# A nanobody against signal recognition particle 19 kDa protein

The target is signal recognition particle 19 kDa protein from Methanomicrobiales.

Target sequence: MGTERILYPCYFNGTLTRAEGRRIPKSLALKSPKIQDIERTARRIGISDVVIEPNSHPAHWSHREGRLRISWDGSKESLIRKITKNLPEKQ

Starting nanobody, numbered sequentially: QVQLQESGGGLVQAGGSLRLSCVASGRISDDTVNVWFRQAPGKERKFVAAIWFGATRYAESVKGRFTISRDNAKNTVHLQMNSLKPEDTAVYYCHSEDVLTEEQYWGKGTQVTVSS

Co-folded model of the target and the binder:
Amino acid sequence: MGTERILYPCYFNGTLTRAEGRRIPKSLALKSPKIQDIERTARRIGISDVVIEPNSHPAHWSHREGRLRISWDGSKESLIRKITKNLPEKQ
Amino acid sequence: QVQLQESGGGLVQAGGSLRLSCVASGRISDDTVNVWFRQAPGKERKFVAAIWFGATRYAESVKGRFTISRDNAKNTVHLQMNSLKPEDTAVYYCHSEDVLTEEQYWGKGTQVTVSS
Repeated sequence: MGTERILYPCYFNGTLTRAEGRRIPKSLALKSPKIQDIERTARRIGISDVVIEPNSHPAHWSHREGRLRISWDGSKESLIRKITKNLPEKQ
Repeated sequence: QVQLQESGGGLVQAGGSLRLSCVASGRISDDTVNVWFRQAPGKERKFVAAIWFGATRYAESVKGRFTISRDNAKNTVHLQMNSLKPEDTAVYYCHSEDVLTEEQYWGKGTQVTVSS
């Protein structure tokens, strides 16, 4: 029984500044990730309650980026950190 | 500003080992991202390994052979390189990203040469 957390692809996007919505270190971020990349990572690390929704981040509302809704017992920051630790490596 | 200084490079025969060290003049904490890159002559600088909040990533070409670690108390990052191959010959650069300021810092590099 966890709190539902909303994640947007922009949180993990290395082409964006923090003001534009990135929430992880640039050195660990992906280049323009799609929602499916984040969903795949979340499922791979054992998070089963993952739902893709068509909603866009308010700062990017003209884009159709989607979002994830995830049940998570910890803080949103701890969820973001766990996903970030397990993102695919860059070449 | 943070300054980074690499050491531990040198000439080694294939199959040998080297341990690189990178000392930072400023504070290193768990939320600092530390990365090793390498650049072979005539090639682009390439990712080798990273560490952040104790999690590690490695380029596929070095998995199982290289280990990144760091000692926050000594402001030091290490790269243990085992089973070295001639293909590992490069200048190795230490890199640091401060998450709060987003400042990026680079060392001047240390040469690693692996002879066949």

All structures and outcomes here are computed, so every statement about binding is a prediction from a modelled interface, not a measurement.

## CDR2 and its surroundings

Step 1 gives the nanobody isoleucine in place of Trp52 and histidine in place of Ala59. The variant badly underperforms the starting design in silico and yields no reliable complex. Trp52 spans target Pro25, Leu28, Arg81, Thr84 and Lys85, whereas Ala59 only grazes target Glu89. Losing the broad ring is the likelier cause, though the paired edits prevent certainty.

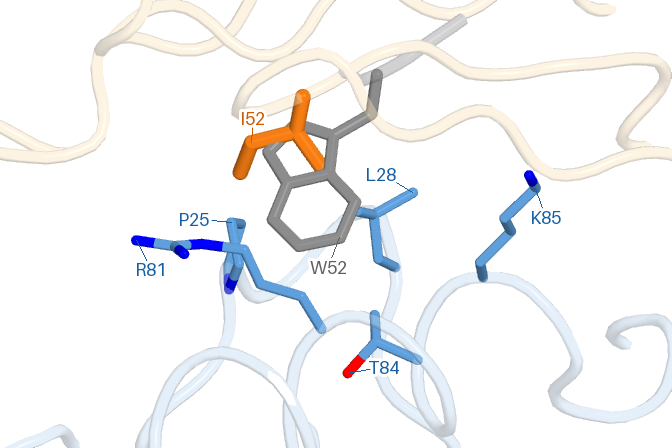
Isoleucine in place of Trp52 near target Pro25, Leu28 and Arg81, with the old side chain gray, the new one orange and target residues blue. Each close-up shows one of several predicted models, with close polar atoms joined by dashes; the text goes by what most predictions agree on, which may be fewer bonds.

Step 2 combines glutamate in place of Arg57 with glutamine in place of His95. The predicted effect is strongly negative, and the model cannot place the binder with confidence. Arg57 hydrogen-bonds to the backbone of target Leu28 and Thr84 and lies against target Glu89, which might repel a glutamate. His95 hardly reaches target Ser27, but its edit may contribute too.

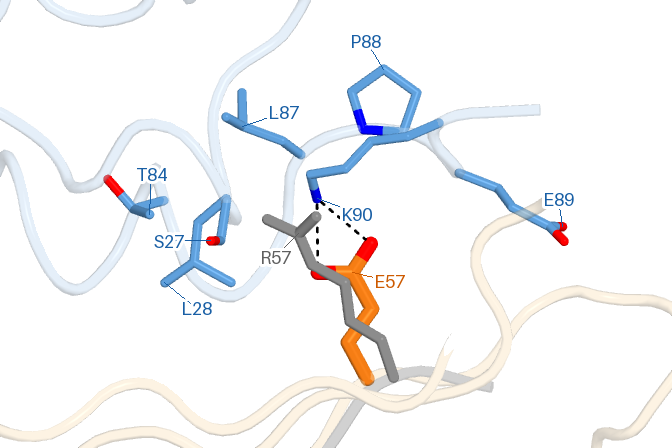
Glutamate in place of Arg57, with target Leu28, Thr84 and Glu89.

Step 3 tries tyrosine in place of Phe53 and serine in place of Ala55. Predicted binding is essentially unchanged, so the starting design remains the running best. The new side chains keep the old partners, target Arg81 and Lys85 respectively. Position 53 loses a backbone hydrogen bond to target Lys85, while binder Val99 gains one to target Arg18.

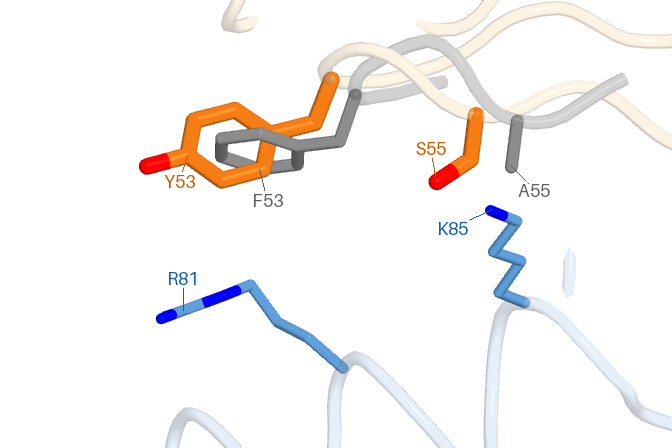
Tyrosine in place of Phe53 and serine in place of Ala55, with target Arg81 and Lys85.

## The target surface around Pro25

Step 4, phenylalanine in place of Glu97, makes a far poorer predicted binder with no dependable pose. In CDR3, Glu97 hydrogen-bonds to the backbone of target Lys26 and Ser27 and to the Ser27 side chain. A phenyl ring cannot make these bonds and may also crowd the site.

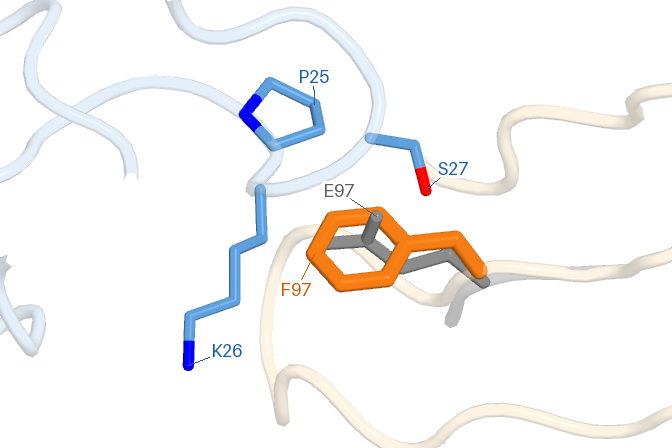
Phenylalanine in place of Glu97, laid onto the earlier pose beside target Pro25, Lys26 and Ser27.

Step 5 introduces isoleucine in place of Val33 and arginine in place of Ala55. Together they are expected to hurt severely, and no credible complex emerges. Val33, in CDR1, fits against target Pro25, Ser27 and Leu28, perhaps with little room to spare. Arginine at 55 would bring a positive charge toward target Lys85. Either edit could be responsible.

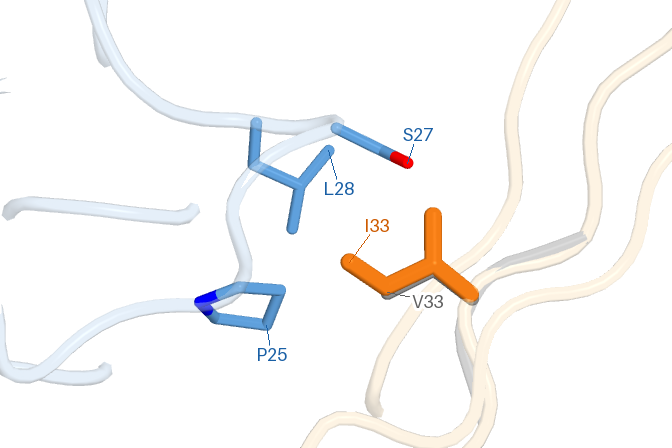
Isoleucine in place of Val33, laid onto the earlier pose near target Pro25, Ser27 and Leu28.

Step 6 uses tyrosine in place of Val33 and isoleucine in place of Val99. This pair underperforms heavily in silico, again without a trustworthy pose. Both valines rest on target Pro25 and both replacements are larger. Crowding at 33 would fit this step and the previous one, but neither isolates it.

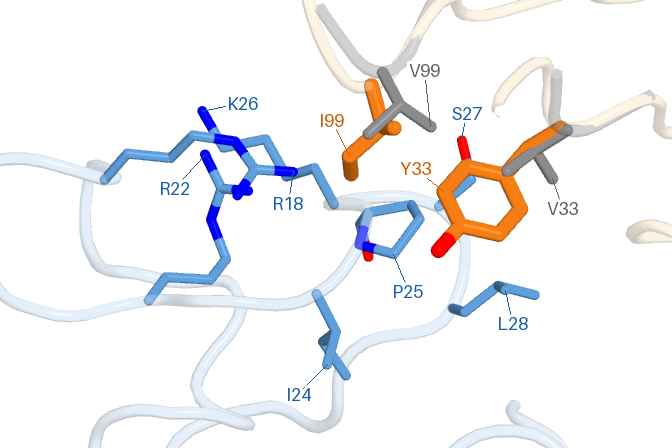
Tyrosine in place of Val33 and isoleucine in place of Val99, laid onto the earlier pose around target Pro25.

Step 7 brings isoleucine in place of Ala55 and glutamine in place of Val99. The result is a better predicted binder and becomes the running best. Ile55 reaches target Arg81 as well as Lys85, whose long hydrocarbon stems can suit a nonpolar neighbour. Gln99 stays on target Pro25 and adds a backbone hydrogen bond with target Arg18. The pose shifts: binder Lys63 forms a salt bridge with target Glu89, Trp52 trades target Lys85 for Ile24, and Val33 leaves target Ser27 and Leu28.

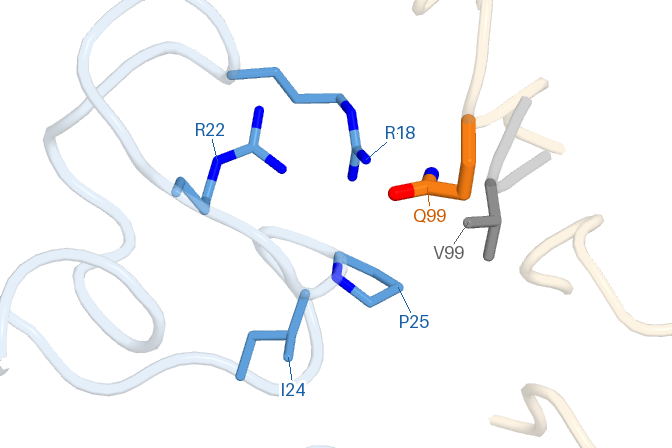
Glutamine in place of Val99, with target Arg18, Arg22 and Pro25.

## The patches at target Arg81 and Arg18

Step 8 tests methionine in place of Trp52 with tyrosine in place of Phe53. The predicted effect is sharply negative, leaving the pose unresolved. Tyrosine against target Arg81 was tolerated in step 3, so suspicion falls on methionine. A flexible chain probably cannot replace a flat ring stretching from target Ile24 to Thr84.

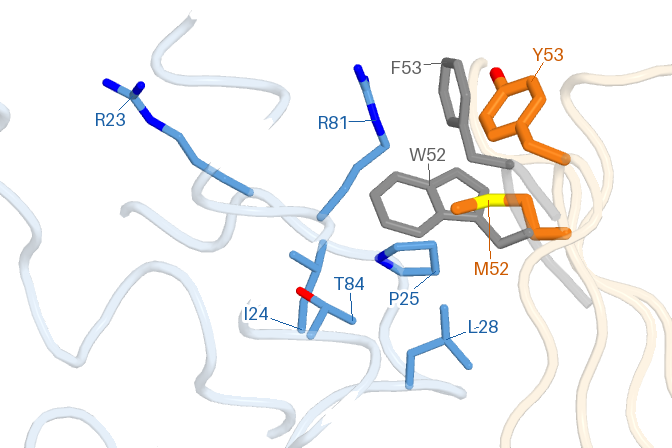
Methionine in place of Trp52 and tyrosine in place of Phe53, with target Pro25, Leu28 and Arg81.

Step 9, with serine in place of Ala50 and aspartate in place of Phe53, falls far below the running best in silico. No convincing complex forms. Ala50 only brushes target Ser27 and Leu28, while Phe53 lies against target Arg81. Aspartate offers a complementary charge, but ring packing may matter more here. The serine's share is unknown.

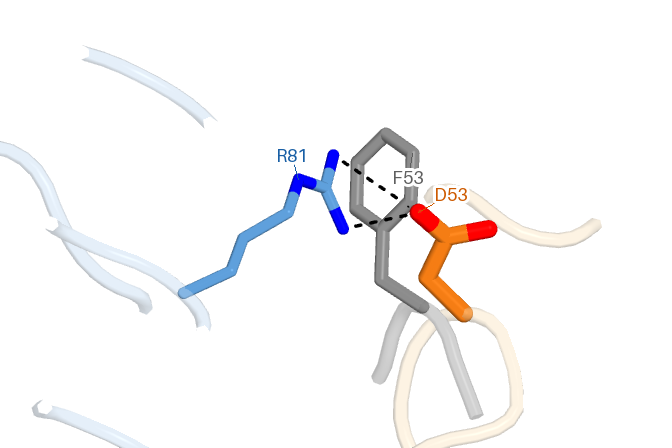
Aspartate in place of Phe53, beside target Arg81.

Step 10 restores valine in place of Gln99. The predicted effect is neutral, and the running best keeps glutamine. Valine contacts target Arg18 and Pro25 without the backbone hydrogen bond. Binder Glu97 regains contact with target Pro25 and Lys26, while Lys63 loses its salt bridge. Because this variant differs from the start only by Ile55, that residue probably supplied most of the gain in step 7.

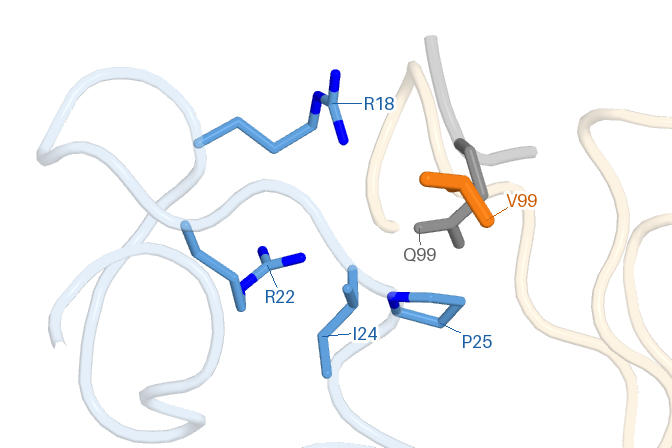
Valine in place of Gln99, with target Arg18 and Pro25.

Step 11, proline in place of Ile55, is expected to hurt greatly and gives no reliable pose. Isoleucine covers target Arg81 and Lys85. Since alanine and serine both allowed a complex, smaller size is an unlikely explanation; proline may instead distort the CDR2 backbone.

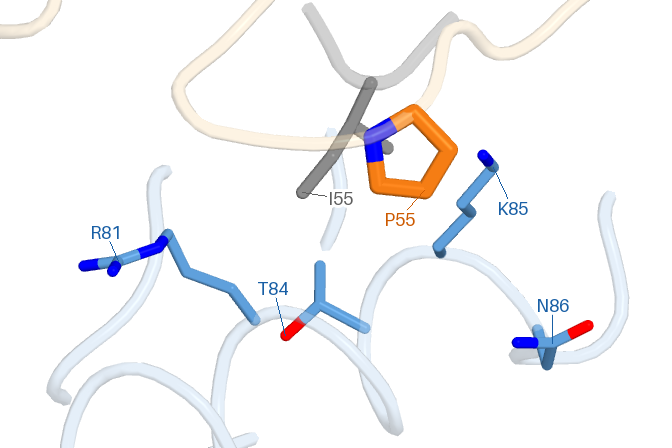
Proline in place of Ile55, laid onto the earlier pose near target Arg81 and Lys85.

Step 12 puts tyrosine in place of Trp52 and produces a poorer predicted binder. The smaller ring holds target Pro25 and Leu28 but gives up Ile24, Arg81 and Thr84, and the Lys63 salt bridge also goes. An aromatic ring seems enough to preserve a pose, while tryptophan's breadth links both sides of the site.

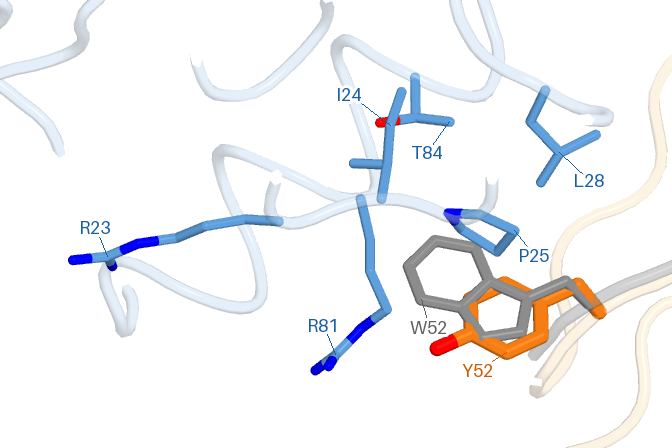
Tyrosine in place of Trp52, with target Ile24, Pro25, Leu28, Arg81 and Thr84.

Step 13 pairs tyrosine in place of Phe53 with glycine in place of Arg57. It outperforms the running best in silico, and both edits carry forward. Tyr53 keeps the contact with target Arg81. Gly57 gives up arginine's hydrogen bonds and only skims target Leu28, while binder Lys63 settles against target Glu89. The contacts do not readily explain the gain, and neither edit is isolated. Arginine is evidently dispensable, so its loss alone may not explain step 2.

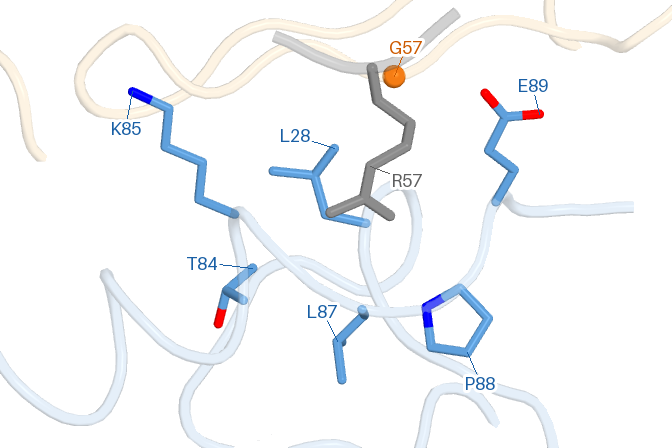
Glycine in place of Arg57, with target Leu28, Thr84 and Glu89.

Step 14 takes glutamine in place of Ile55 and serine in place of Gly57. The predicted effect is negative. Ile55 by now contacts target Leu28, Arg81, Thr84 and Lys85, whereas glutamine scarcely meets Lys85. Ser57 makes only marginal contact, and the pose shifts. Lost nonpolar packing is a plausible cause, although serine may share the blame.

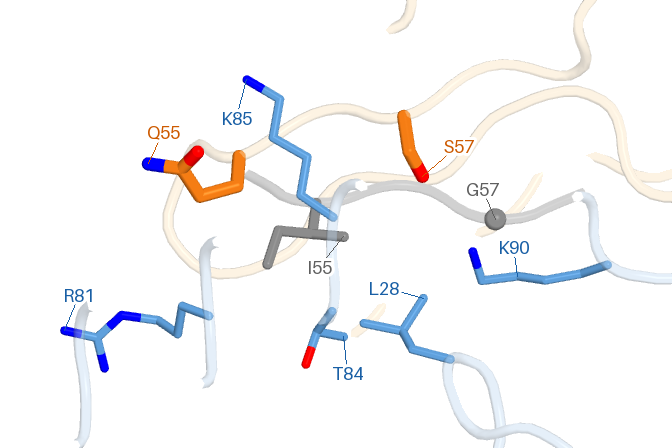
Glutamine in place of Ile55 and serine in place of Gly57, with target Leu28, Arg81 and Lys85.

## Where the binder loops meet target Pro25 and Ser27

Step 15 revisits valine in place of Gln99, which this time underperforms in silico. The backbone hydrogen bond with target Arg18 survives and valine packs against that residue, but contact with target Pro25 disappears. Valine kept that contact in step 10, so glutamine's advantage appears to depend on the surrounding design.

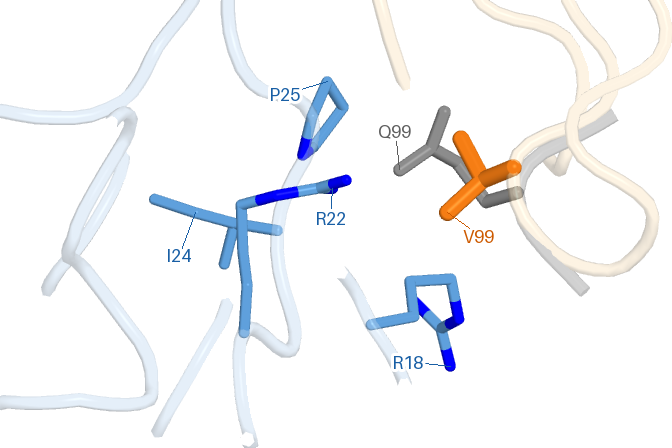
Valine in place of Gln99, with target Arg18, Arg22 and Pro25.

Step 16, asparagine in place of Val35, is expected to help and becomes the running best. Valine has little contact with target Ser27, whereas the asparagine amide hydrogen-bonds to it. Binder Ala50 also closes onto target Leu28. Giving the serine a polar partner is the likely benefit.

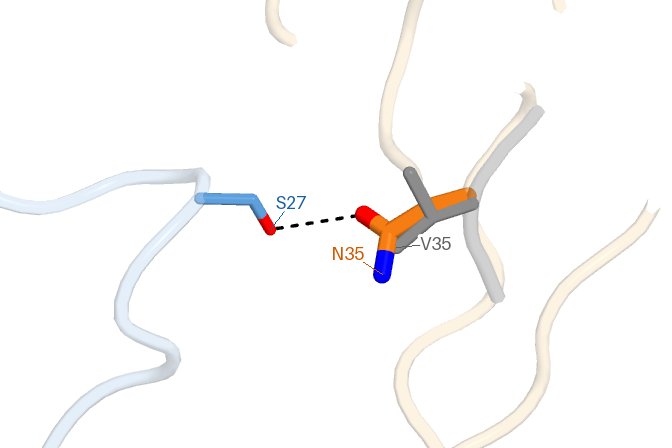
Asparagine in place of Val35, beside target Ser27.

Step 17 places valine in place of Trp52. The variant is a much poorer predicted binder, and the model finds no dependable pose. Valine is presumably too short to span target Ile24, Pro25, Leu28 and Arg81. This lone edit supports the reading of steps 1 and 8.

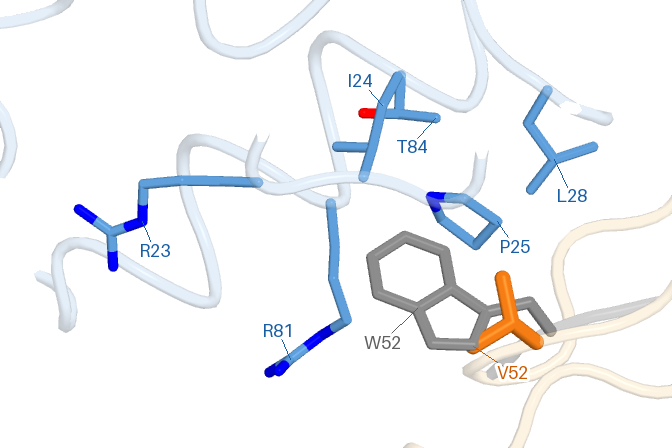
Valine in place of Trp52, with target Ile24, Pro25, Leu28 and Arg81.

## The assembled interface

The best design overall comes from step 16 and carries Asn35, Tyr53, Ile55, Gly57 and Gln99. It far outperforms the start in silico, although its modelled interface is only moderately confident.

Final sequence: QVQLQESGGGLVQAGGSLRLSCVASGRISDDTVNNWFRQAPGKERKFVAAIWYGITGYAESVKGRFTISRDNAKNTVHLQMNSLKPEDTAVYYCHSEDQLTEEQYWGKGTQVTVSS

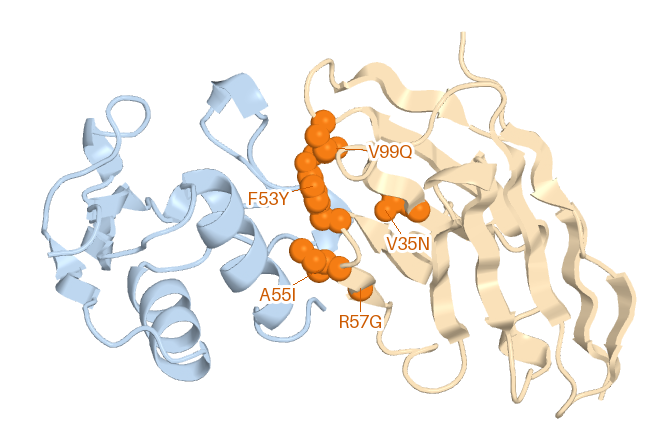
The final complex, with the target pale blue, the binder pale orange and side chains that differ from the start as orange spheres.

The predictions favor tryptophan at binder position 52, bridging target Ile24, Pro25, Leu28 and Arg81. Beside it they favor an aromatic ring at 53 against target Arg81, and nonpolar isoleucine at 55 over target Leu28, Arg81, Thr84 and Lys85. Glycine at 57 is favored together with Tyr53.

Polar partners complete the modelled interface: Asn35 for target Ser27, Gln99 for target Arg18 and Pro25, and salt bridges from Glu102 to target Arg22 and from Lys63 to target Glu89. Binder Glu60 also lies near target Glu89, a possible repulsion that remains untested.

The predictions argue against smaller side chains at 52, proline at 55 and phenylalanine at 97. With less certainty, because these edits came in pairs, they also disfavor extra bulk at 33, aspartate at 53, arginine or glutamine at 55, and glutamate or serine at 57.